Biochemist: The target is an FkbM family methyltransferase from Flammeovirga.

Its sequence: MKLVQSLLQKIPFFNYLLHLNYLINKGYLYNLGWTKSLKSFSIVNNEGESIPWFTYSCIHFLSTRNLSNLNVFEFGSGNSTLWFQKRVNKIYSLEHDKSWYEKIKDQFTDNVTYIFKEVNKGYSQVINDQPIQFDLIIIDGRNRVECCKNSLSKLSNKGVIIWDNSDREKYNEGYNLLIDNGFKRIDFYGLAPSICDSSLTSIFYKEENCLGI

The starting design, a 65-residue minibinder: MTQKEQYFQRAAENPGDLDVLDEVLDAMVRSFDAAPDTGDPSTLDDAEYHKAKNARNAVRLLKAL

Backbone model:
């Protein structure tokens, strides 16, 4: 076995295949849970726990922060809601898809306020009806530029905006609006669960923000 | 019938035709990329978009065999 494997490693094609297999089944992609997410058609870490559908670098960054005192508004619900509910003070999560809303609504803890609103019936404005300001606003749903515009008045003094798929040019008006309003941008480039191409999640922040950026 | 529903119907009617599947999946991906940020529910959401991209990758690998 070891002799045969040693000889195969001297052939560039077999060395490539051996290390590709290690990467997927024992190494970095395996340990991130990328392999598990792809096989299970769900957005999970290697332990099978739900994670945000952000770039892994952004998930890691957030996991190193103390989020326990933060209030969150989330445009677009799912596995991220399940991840945040264990880590934050309160989360208001907004969903536009009736079928998905009904499927997951019973999985939430007491600190989740789960809201259904159709895109054409005021989805982007729901944040304006909420009784509190938010430390994290997550833009990951439909109609993202309008969601961003409506979020500006709902950020706490230390609030930040987390924007998933921030590599898409169709959202440029939103990025520019935030920059023009004094926000800085940090990009979390890399791989996201189940995705084979590069992805981008960005955090837009000001000085003295709730994430210590 | 929405454009999204038309794509799904064509794929369902041609389950073994890799050229049709490639065309349908490519059209779905291009439609999402070109769509404005209007939130129109007749367009793909992110989950549908990424599934279409992964499926297009798989179809293109199979066609190369």
């Amino acid at each position: 076995m070891k002799l045969v494997q040693s000889l195969l490693q001297k052939i560039p094609f077999f060395n490539y295949l051996l290390h590709l297999n290690y990467l997927i089944n024992k190494g970095y992609l395996y340990n991130l849970g990328w392999t598990k997410s792809l096989k299970s058609f769900s957005i999970v870490n290697n332990e099978g726990e739900s994670i945000p559908w952000f770039t892994y670098s952004c998930i890691h960054f957030l996991s190193t922060r103390n989020l326990s005192n933060l209030n969150v508004f989330e445009f677009g619900s799912g596995n991220s809601t399940l991840w945040f509910q264990k880590r934050v003070n309160k989360i208001y999560s907004l969903e536009h898809d009736k079928s998905w809303y009904e499927k997951i609504k019973d999985q939430f803890t007491d600190n989740v306020t789960y809201i259904f609103k159709e895109v054409n019936k005021g989805y982007s404005q729901v944040i304006n009806d909420q009784p509190i300001q938010f430390d994290l606003i997550i833009i990951d749903g439909r109609n993202r530029v309008e969601c961003c515009k409506n979020s500006l008045s709902k950020l706490s003094n230390k609030g930040v905006i987390i924007w998933d798929n921030s590599d898409r040019e169709k959202y440029n008006e939103g990025y520019n609006l935030l920059i023009d309003n004094g926000f800085k941008r940090i990009d979390f480039y890399g791989l996201a669960p189940s995705i084979c191409d590069s992805s981008l999640t960005s955090i837009f922040y000001k000085e003295e923000n709730c994430l210590g950026i | 019938m929405t454009q999204k529903e038309q794509y799904f119907q064509r794929a369902a009617e041609n389950p073994g035709d890799l050229d049709v599947l490639d065309e349908v999946l490519d059209a779905m991906v291009r439609s999402f990329d070109a769509a404005p940020d209007t939130g129109d529910p007749s367009t793909l959401d992110d989950a549908e978009y990424h599934k279409a991209k992964n499926a297009r990758n798989a179809v293109r690998l199979l066609k190369a065999l």

What is the site like?

Structural biologist: Target Trp53 and Ile195 offer a hydrophobic patch to the binder's third helix. The binder loop before that helix meets a polar stretch around target Arg142 and Asn143, and binder Asp46 forms salt bridges with target Arg144 and Arg168. All structures and binding effects here are predictions, not experimental findings.

Biochemist: What does P41Y do?

Structural biologist: Binder Pro41, in the loop, grazes target Arg142. Predicted binding is reduced. Tyrosine only brushes target Val119, and the loop loses hydrogen bonds to target Arg142 and Asn143, so proline's rigidity may help shape it.

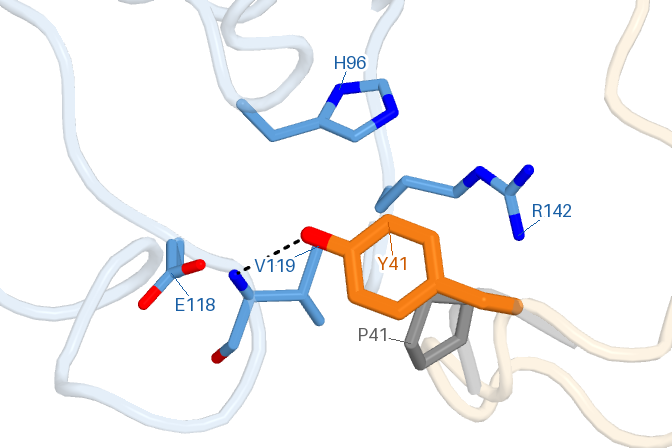
P41Y near target Val119 and Arg142, with the old side chain gray, the new one orange and target residues blue. In every panel, a dashed line is a polar contact in that particular model; the discussion ignores those that don't recur across predictions.

Biochemist: And T43Q+H50M+N57H?

Structural biologist: Loop residue Thr43 hydrogen-bonds to target Arg142. On the third helix, His50 rests against target Trp53 and Ile195, and Asn57 skims target Cys196. This candidate is superior by the score and becomes the running best. Gln43 keeps only the backbone bond, Met50 and binder Lys51 reach target Phe41, and His57 hydrogen-bonds to target Asp197. Broader packing may help, though no single change can be credited.

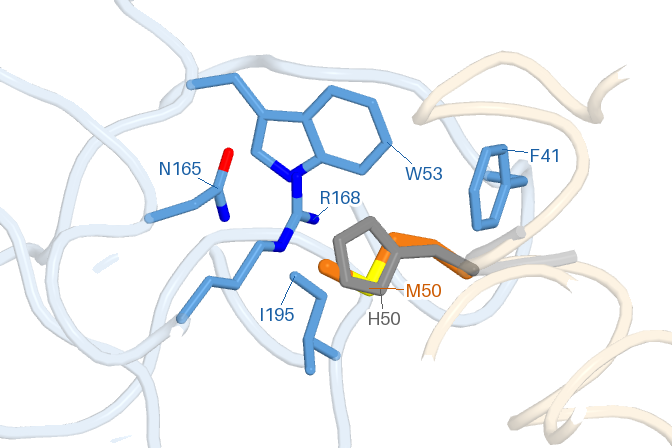
H50M beside target Phe41, Trp53 and Ile195.

Biochemist: What about M50Y?

Structural biologist: Met50 lies against target Phe41, Trp53 and Ile195. With tyrosine, predicted binding is improved, and the change is carried forward. The ring keeps that packing while Tyr50 adds hydrogen bonds to target Asn165 and Arg168, probably suiting a hydrophobic patch with a polar edge.

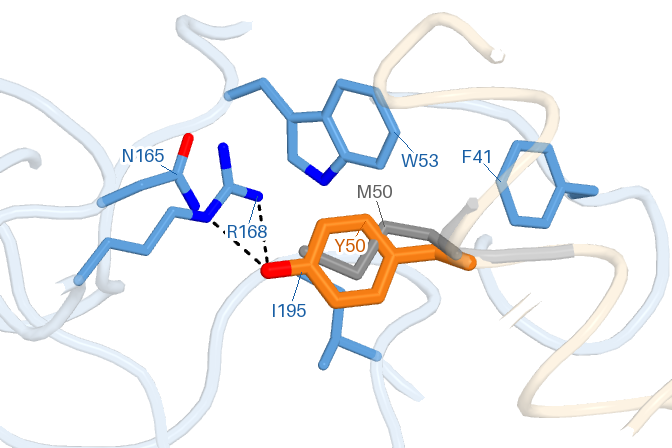
M50Y among target Phe41, Trp53, Asn165, Arg168 and Ile195.

Biochemist: How does D37Q+K51Y+K53N fare?

Structural biologist: Loop residue Asp37 hydrogen-bonds to the backbone of target Asn143, Arg144 and Val145. Binder Lys51 touches target Phe41, and binder Lys53 pairs with target Asp197. The candidate is far inferior by the score. Gln37 keeps much of the bonding and Tyr51 adds target Trp53, but the salt bridge disappears and binder Tyr50 leaves target Phe41. Losing the charges may contribute.

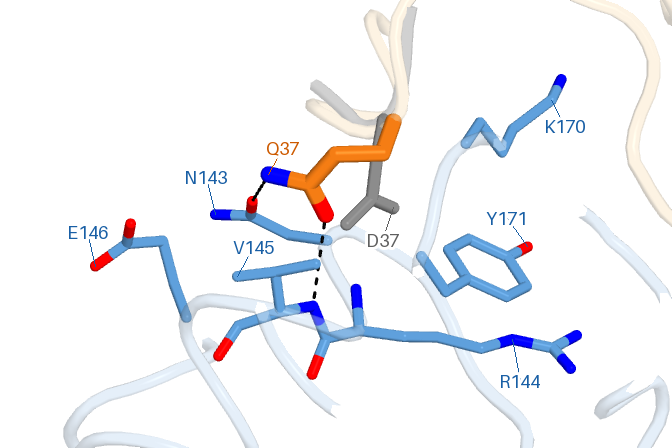
D37Q beside target Asn143, Arg144 and Val145.

Biochemist: And D37W+D40I+D46L?

Structural biologist: Asp37 holds that target backbone, Asp40's backbone bonds to target Arg142, and Asp46 pairs with target Arg144 and Arg168. Predicted binding is greatly reduced, and the binder cannot be placed reliably. Swapping three acids for hydrophobic residues plausibly mismatches this basic surface.

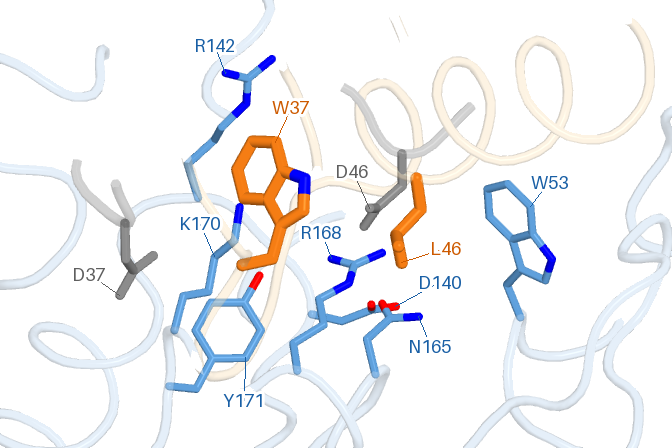
D37W and D46L, laid onto the earlier design's pose, near target Arg142, Arg168 and Tyr171.

Biochemist: What happens with L62A?

Structural biologist: Leu62, on the third helix, has no lasting target contact. Predicted binding is essentially unchanged, and alanine makes none either. The running best keeps leucine.

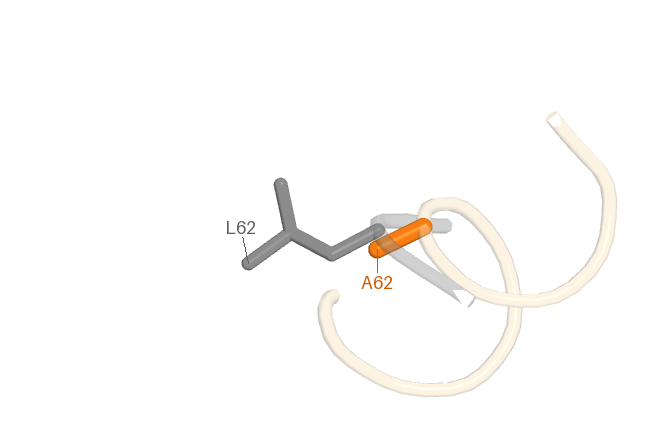
L62A, with no target residue close enough to draw.

Biochemist: How about D37N+G39W+A47L?

Structural biologist: Asp37 grips the target backbone, Gly39 grazes target Val119, Arg142 and Asn143, and Ala47 sits against target Trp53. By the score, this is far inferior. Asn37 and Trp39 contact target Lys170 instead, and binder Gln43 loses target Arg142. Leu47 adds target Phe41, but binder Tyr50 loses it. A displaced loop is a likely cost.

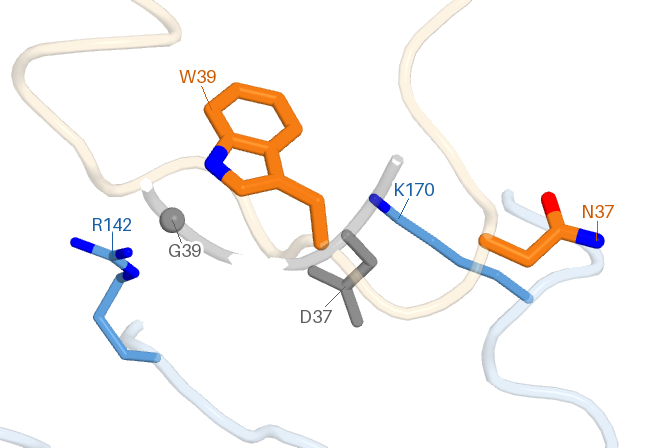
D37N and G39W near target Arg142 and Lys170, with the old binder laid onto the new pose.

Biochemist: And A35D+Y50W+H57N?

Structural biologist: Ala35's backbone bonds to target Lys170, Tyr50 covers the hydrophobic patch, and His57 bonds to target Asp197. Predicted binding is reduced. Asp35 keeps its bond, but Asn57 does not, and Trp50 retains only target Trp53 and Ile195. The missing hydrogen bonds and thinner packing could both matter.

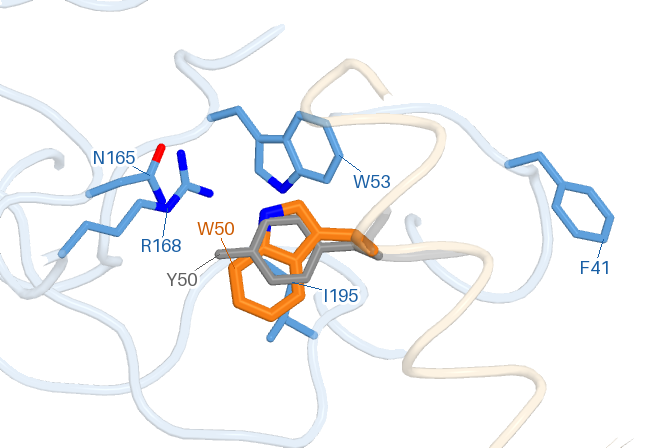
Y50W near target Phe41, Trp53 and Ile195.

Biochemist: What does R10L do?

Structural biologist: Arg10, on the first helix, makes no persistent target contact. The score is about level, and leucine also stays off the target. The change is not kept.

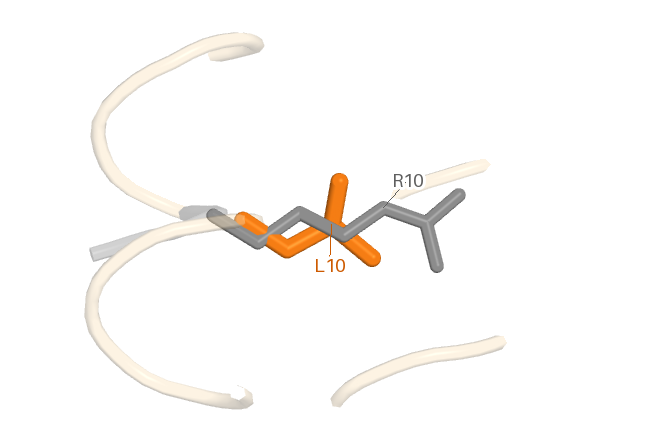
R10L, with no target residue within drawing range.

Biochemist: And D33E?

Structural biologist: Asp33, on the second helix, lightly touches target Lys170. Predicted binding is about the same, so aspartate stays. Glutamate offers the same charge and the same glancing contact.

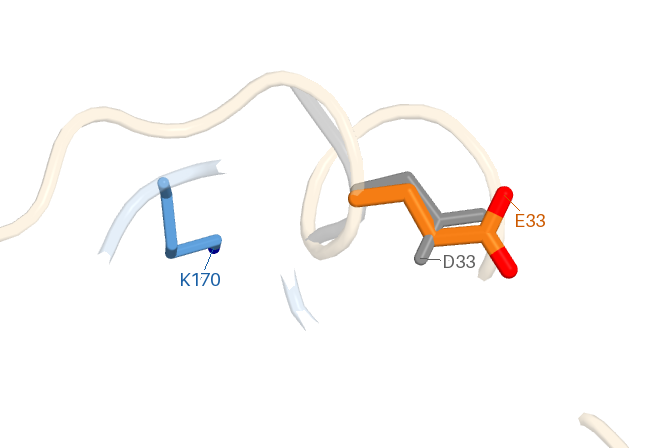
D33E beside target Lys170.

Biochemist: What about Y49D?

Structural biologist: Tyr49, on the third helix, only brushes target Arg168. Yet predicted binding is sharply reduced. Asp49 brushes it too, but binder Tyr50 loses target Phe41 and its bond to target Arg168, and binder Ala35 loses its bond to target Lys170. Tyr49 may brace the residues that make contact.

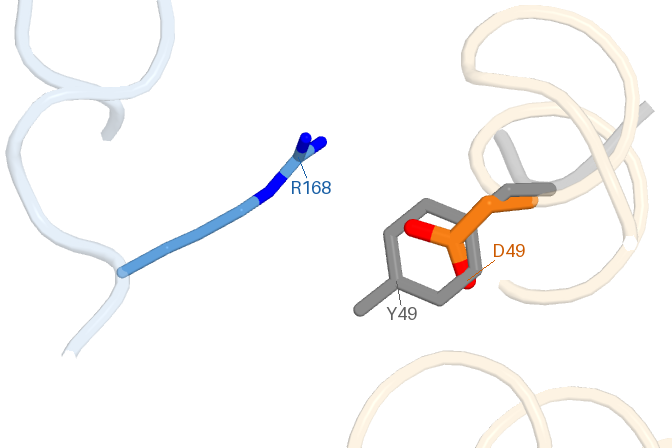
Y49D beside target Arg168.

Biochemist: How does D33W+P41W+N54E do?

Structural biologist: Binder Asp33 and Pro41 skim target Lys170 and Arg142 respectively, while Asn54 bonds to the backbone of target Ser194. The candidate is far inferior by the score, with no dependable binding arrangement. That leaves no contacts to tell the changes apart.

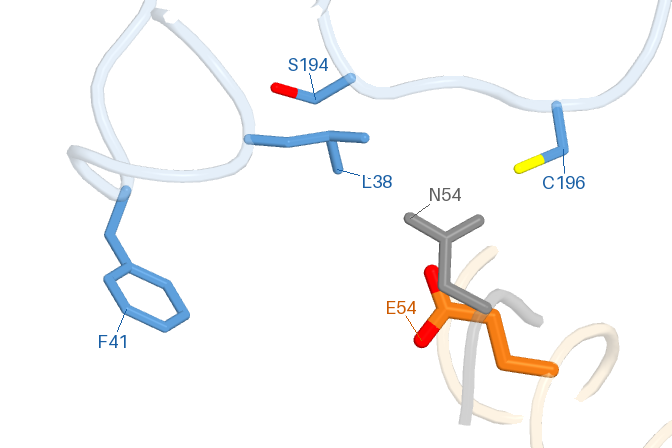
N54E near target Leu38, Phe41, Ser194 and Cys196.

Biochemist: And T38N?

Structural biologist: Loop residue Thr38 grazes target Val119 and Asn143. Predicted binding is effectively unchanged, as are those light contacts. The running best stands.

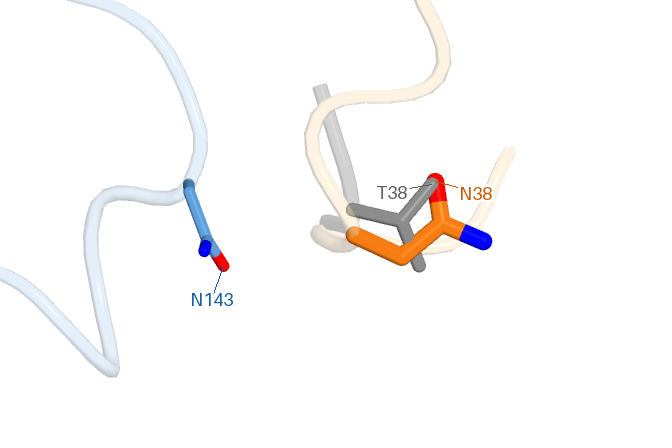
T38N beside target Asn143.

Biochemist: What comes of D37V+A47M+K53N?

Structural biologist: Asp37 bonds to the target backbone, Ala47 touches target Trp53, and binder Lys53 pairs with target Asp197. This one is inferior by the score. Val37 leans on target Val145 and Tyr171, Met47 adds target Phe41, and Asn53 trades the salt bridge for a hydrogen bond. The loop gains contacts elsewhere, but these may not offset losses such as Asp37's hydrogen bonds, which valine's side chain cannot make.

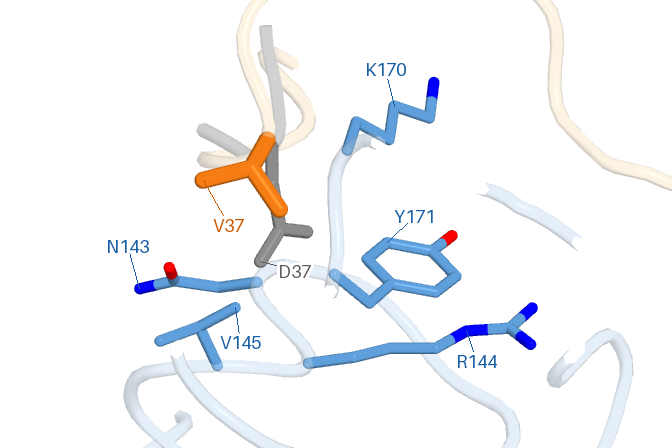
D37V near target Asn143, Val145 and Tyr171.

Biochemist: And T38N+D45N+Y50H?

Structural biologist: Thr38 skims target Val119 and Asn143, Asp45 skims target Arg142, and Tyr50 spans the patch and its polar edge. Predicted binding is reduced. Both asparagines keep the light contacts, but His50 loses target Phe41, Asn165 and Arg168. That is the likeliest cause, although it is not isolated here.

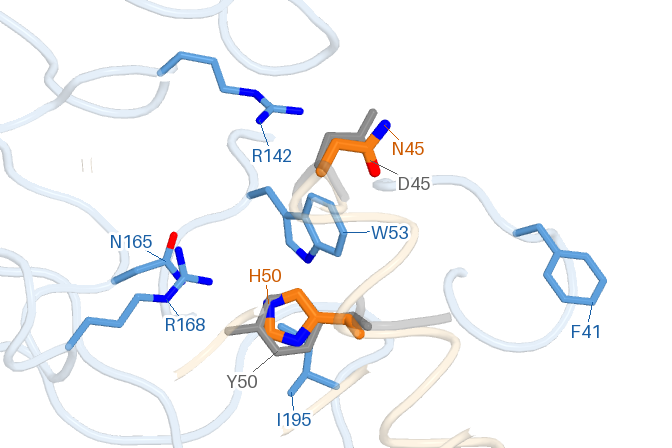
Y50H and D45N near target Phe41, Trp53, Arg142 and Arg168.

Biochemist: What about F32P+A35L+D40H?

Structural biologist: Phe32, on the second helix, rests on target Arg168. Its backbone and Ala35's bond to target Lys170, and Asp40's to target Arg142. Predicted binding is greatly reduced, and the binder's placement becomes uncertain. Proline could disrupt the helix, but there are no reliable contacts to confirm that.

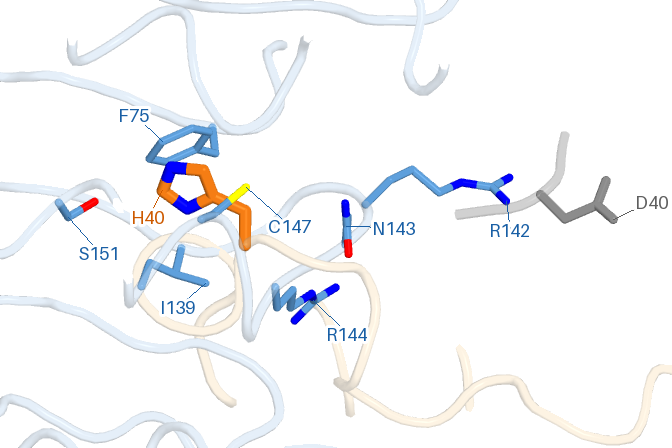
D40H, laid onto the earlier design's pose, near target Arg142, Asn143 and Arg144.

Biochemist: How does Y50Q fare?

Structural biologist: Tyr50 packs into the patch and bonds to target Asn165 and Arg168. Glutamine is far inferior by the score. It keeps target Trp53 and Ile195 but loses the hydrogen bonds, and both it and binder Lys51 miss target Phe41. A polar tip without the ring apparently falls short.

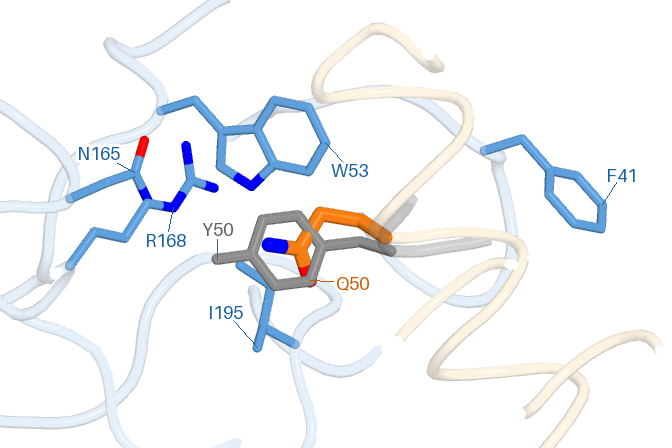
Y50Q among target Phe41, Trp53, Asn165 and Arg168.

Biochemist: And A11L+L25H+T38N?

Structural biologist: Ala11 and Leu25, on the first and second helices, have no lasting target contact, and Thr38 grazes target Val119 and Asn143. Predicted binding is improved, making this the running best. The contacts do not explain why: the only addition is binder Lys4 approaching the like-charged target Arg142. Since T38N alone is neutral, the helix changes or the combination may act indirectly.

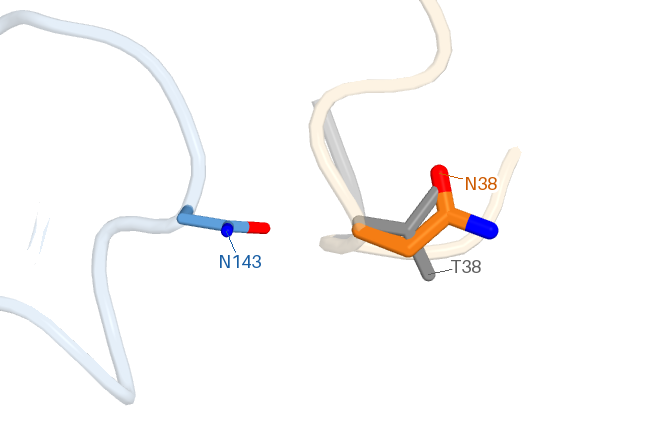
T38N next to target Asn143.

Biochemist: Which design is best overall?

Structural biologist: That candidate, which carries A11L+L25H+T38N+T43Q+H50Y+N57H. It is far superior to the start by the score, and its interface is confidently predicted.

Its sequence: MTQKEQYFQRLAENPGDLDVLDEVHDAMVRSFDAAPDNGDPSQLDDAEYYKAKNARHAVRLLKAL

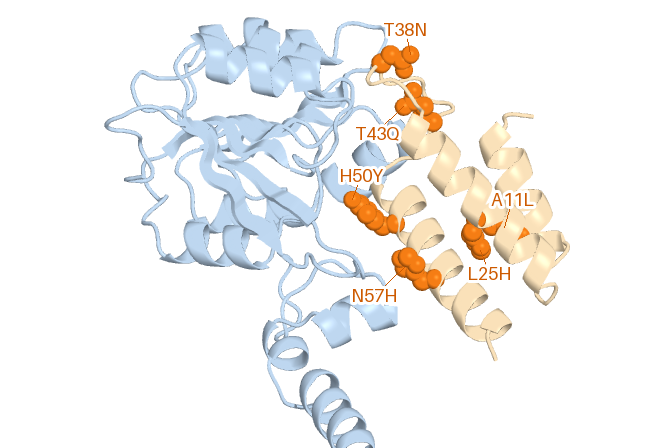
The final complex, target pale blue and binder pale orange, with side chains that differ from the start as orange spheres.

Biochemist: So what does this target want from a binder?

Structural biologist: The predictions most clearly favor tyrosine at binder position 50, packing against target Phe41, Trp53 and Ile195 while hydrogen-bonding to target Asn165 and Arg168. Methionine and glutamine are inferior there, as are the combinations containing histidine or tryptophan.

They also favor keeping the polar contacts, though that evidence comes from combined changes: a short acid at binder position 37 for the target backbone, an acid at 46 for target Arg144 and Arg168, Asn54 for target Ser194, and Lys53 and His57 for target Asp197.

They disfavor stripping the interface acids or loading the loop with bulky residues. They also favor retaining binder Pro41 and Tyr49, which hardly touch the target but seem to support the residues that do.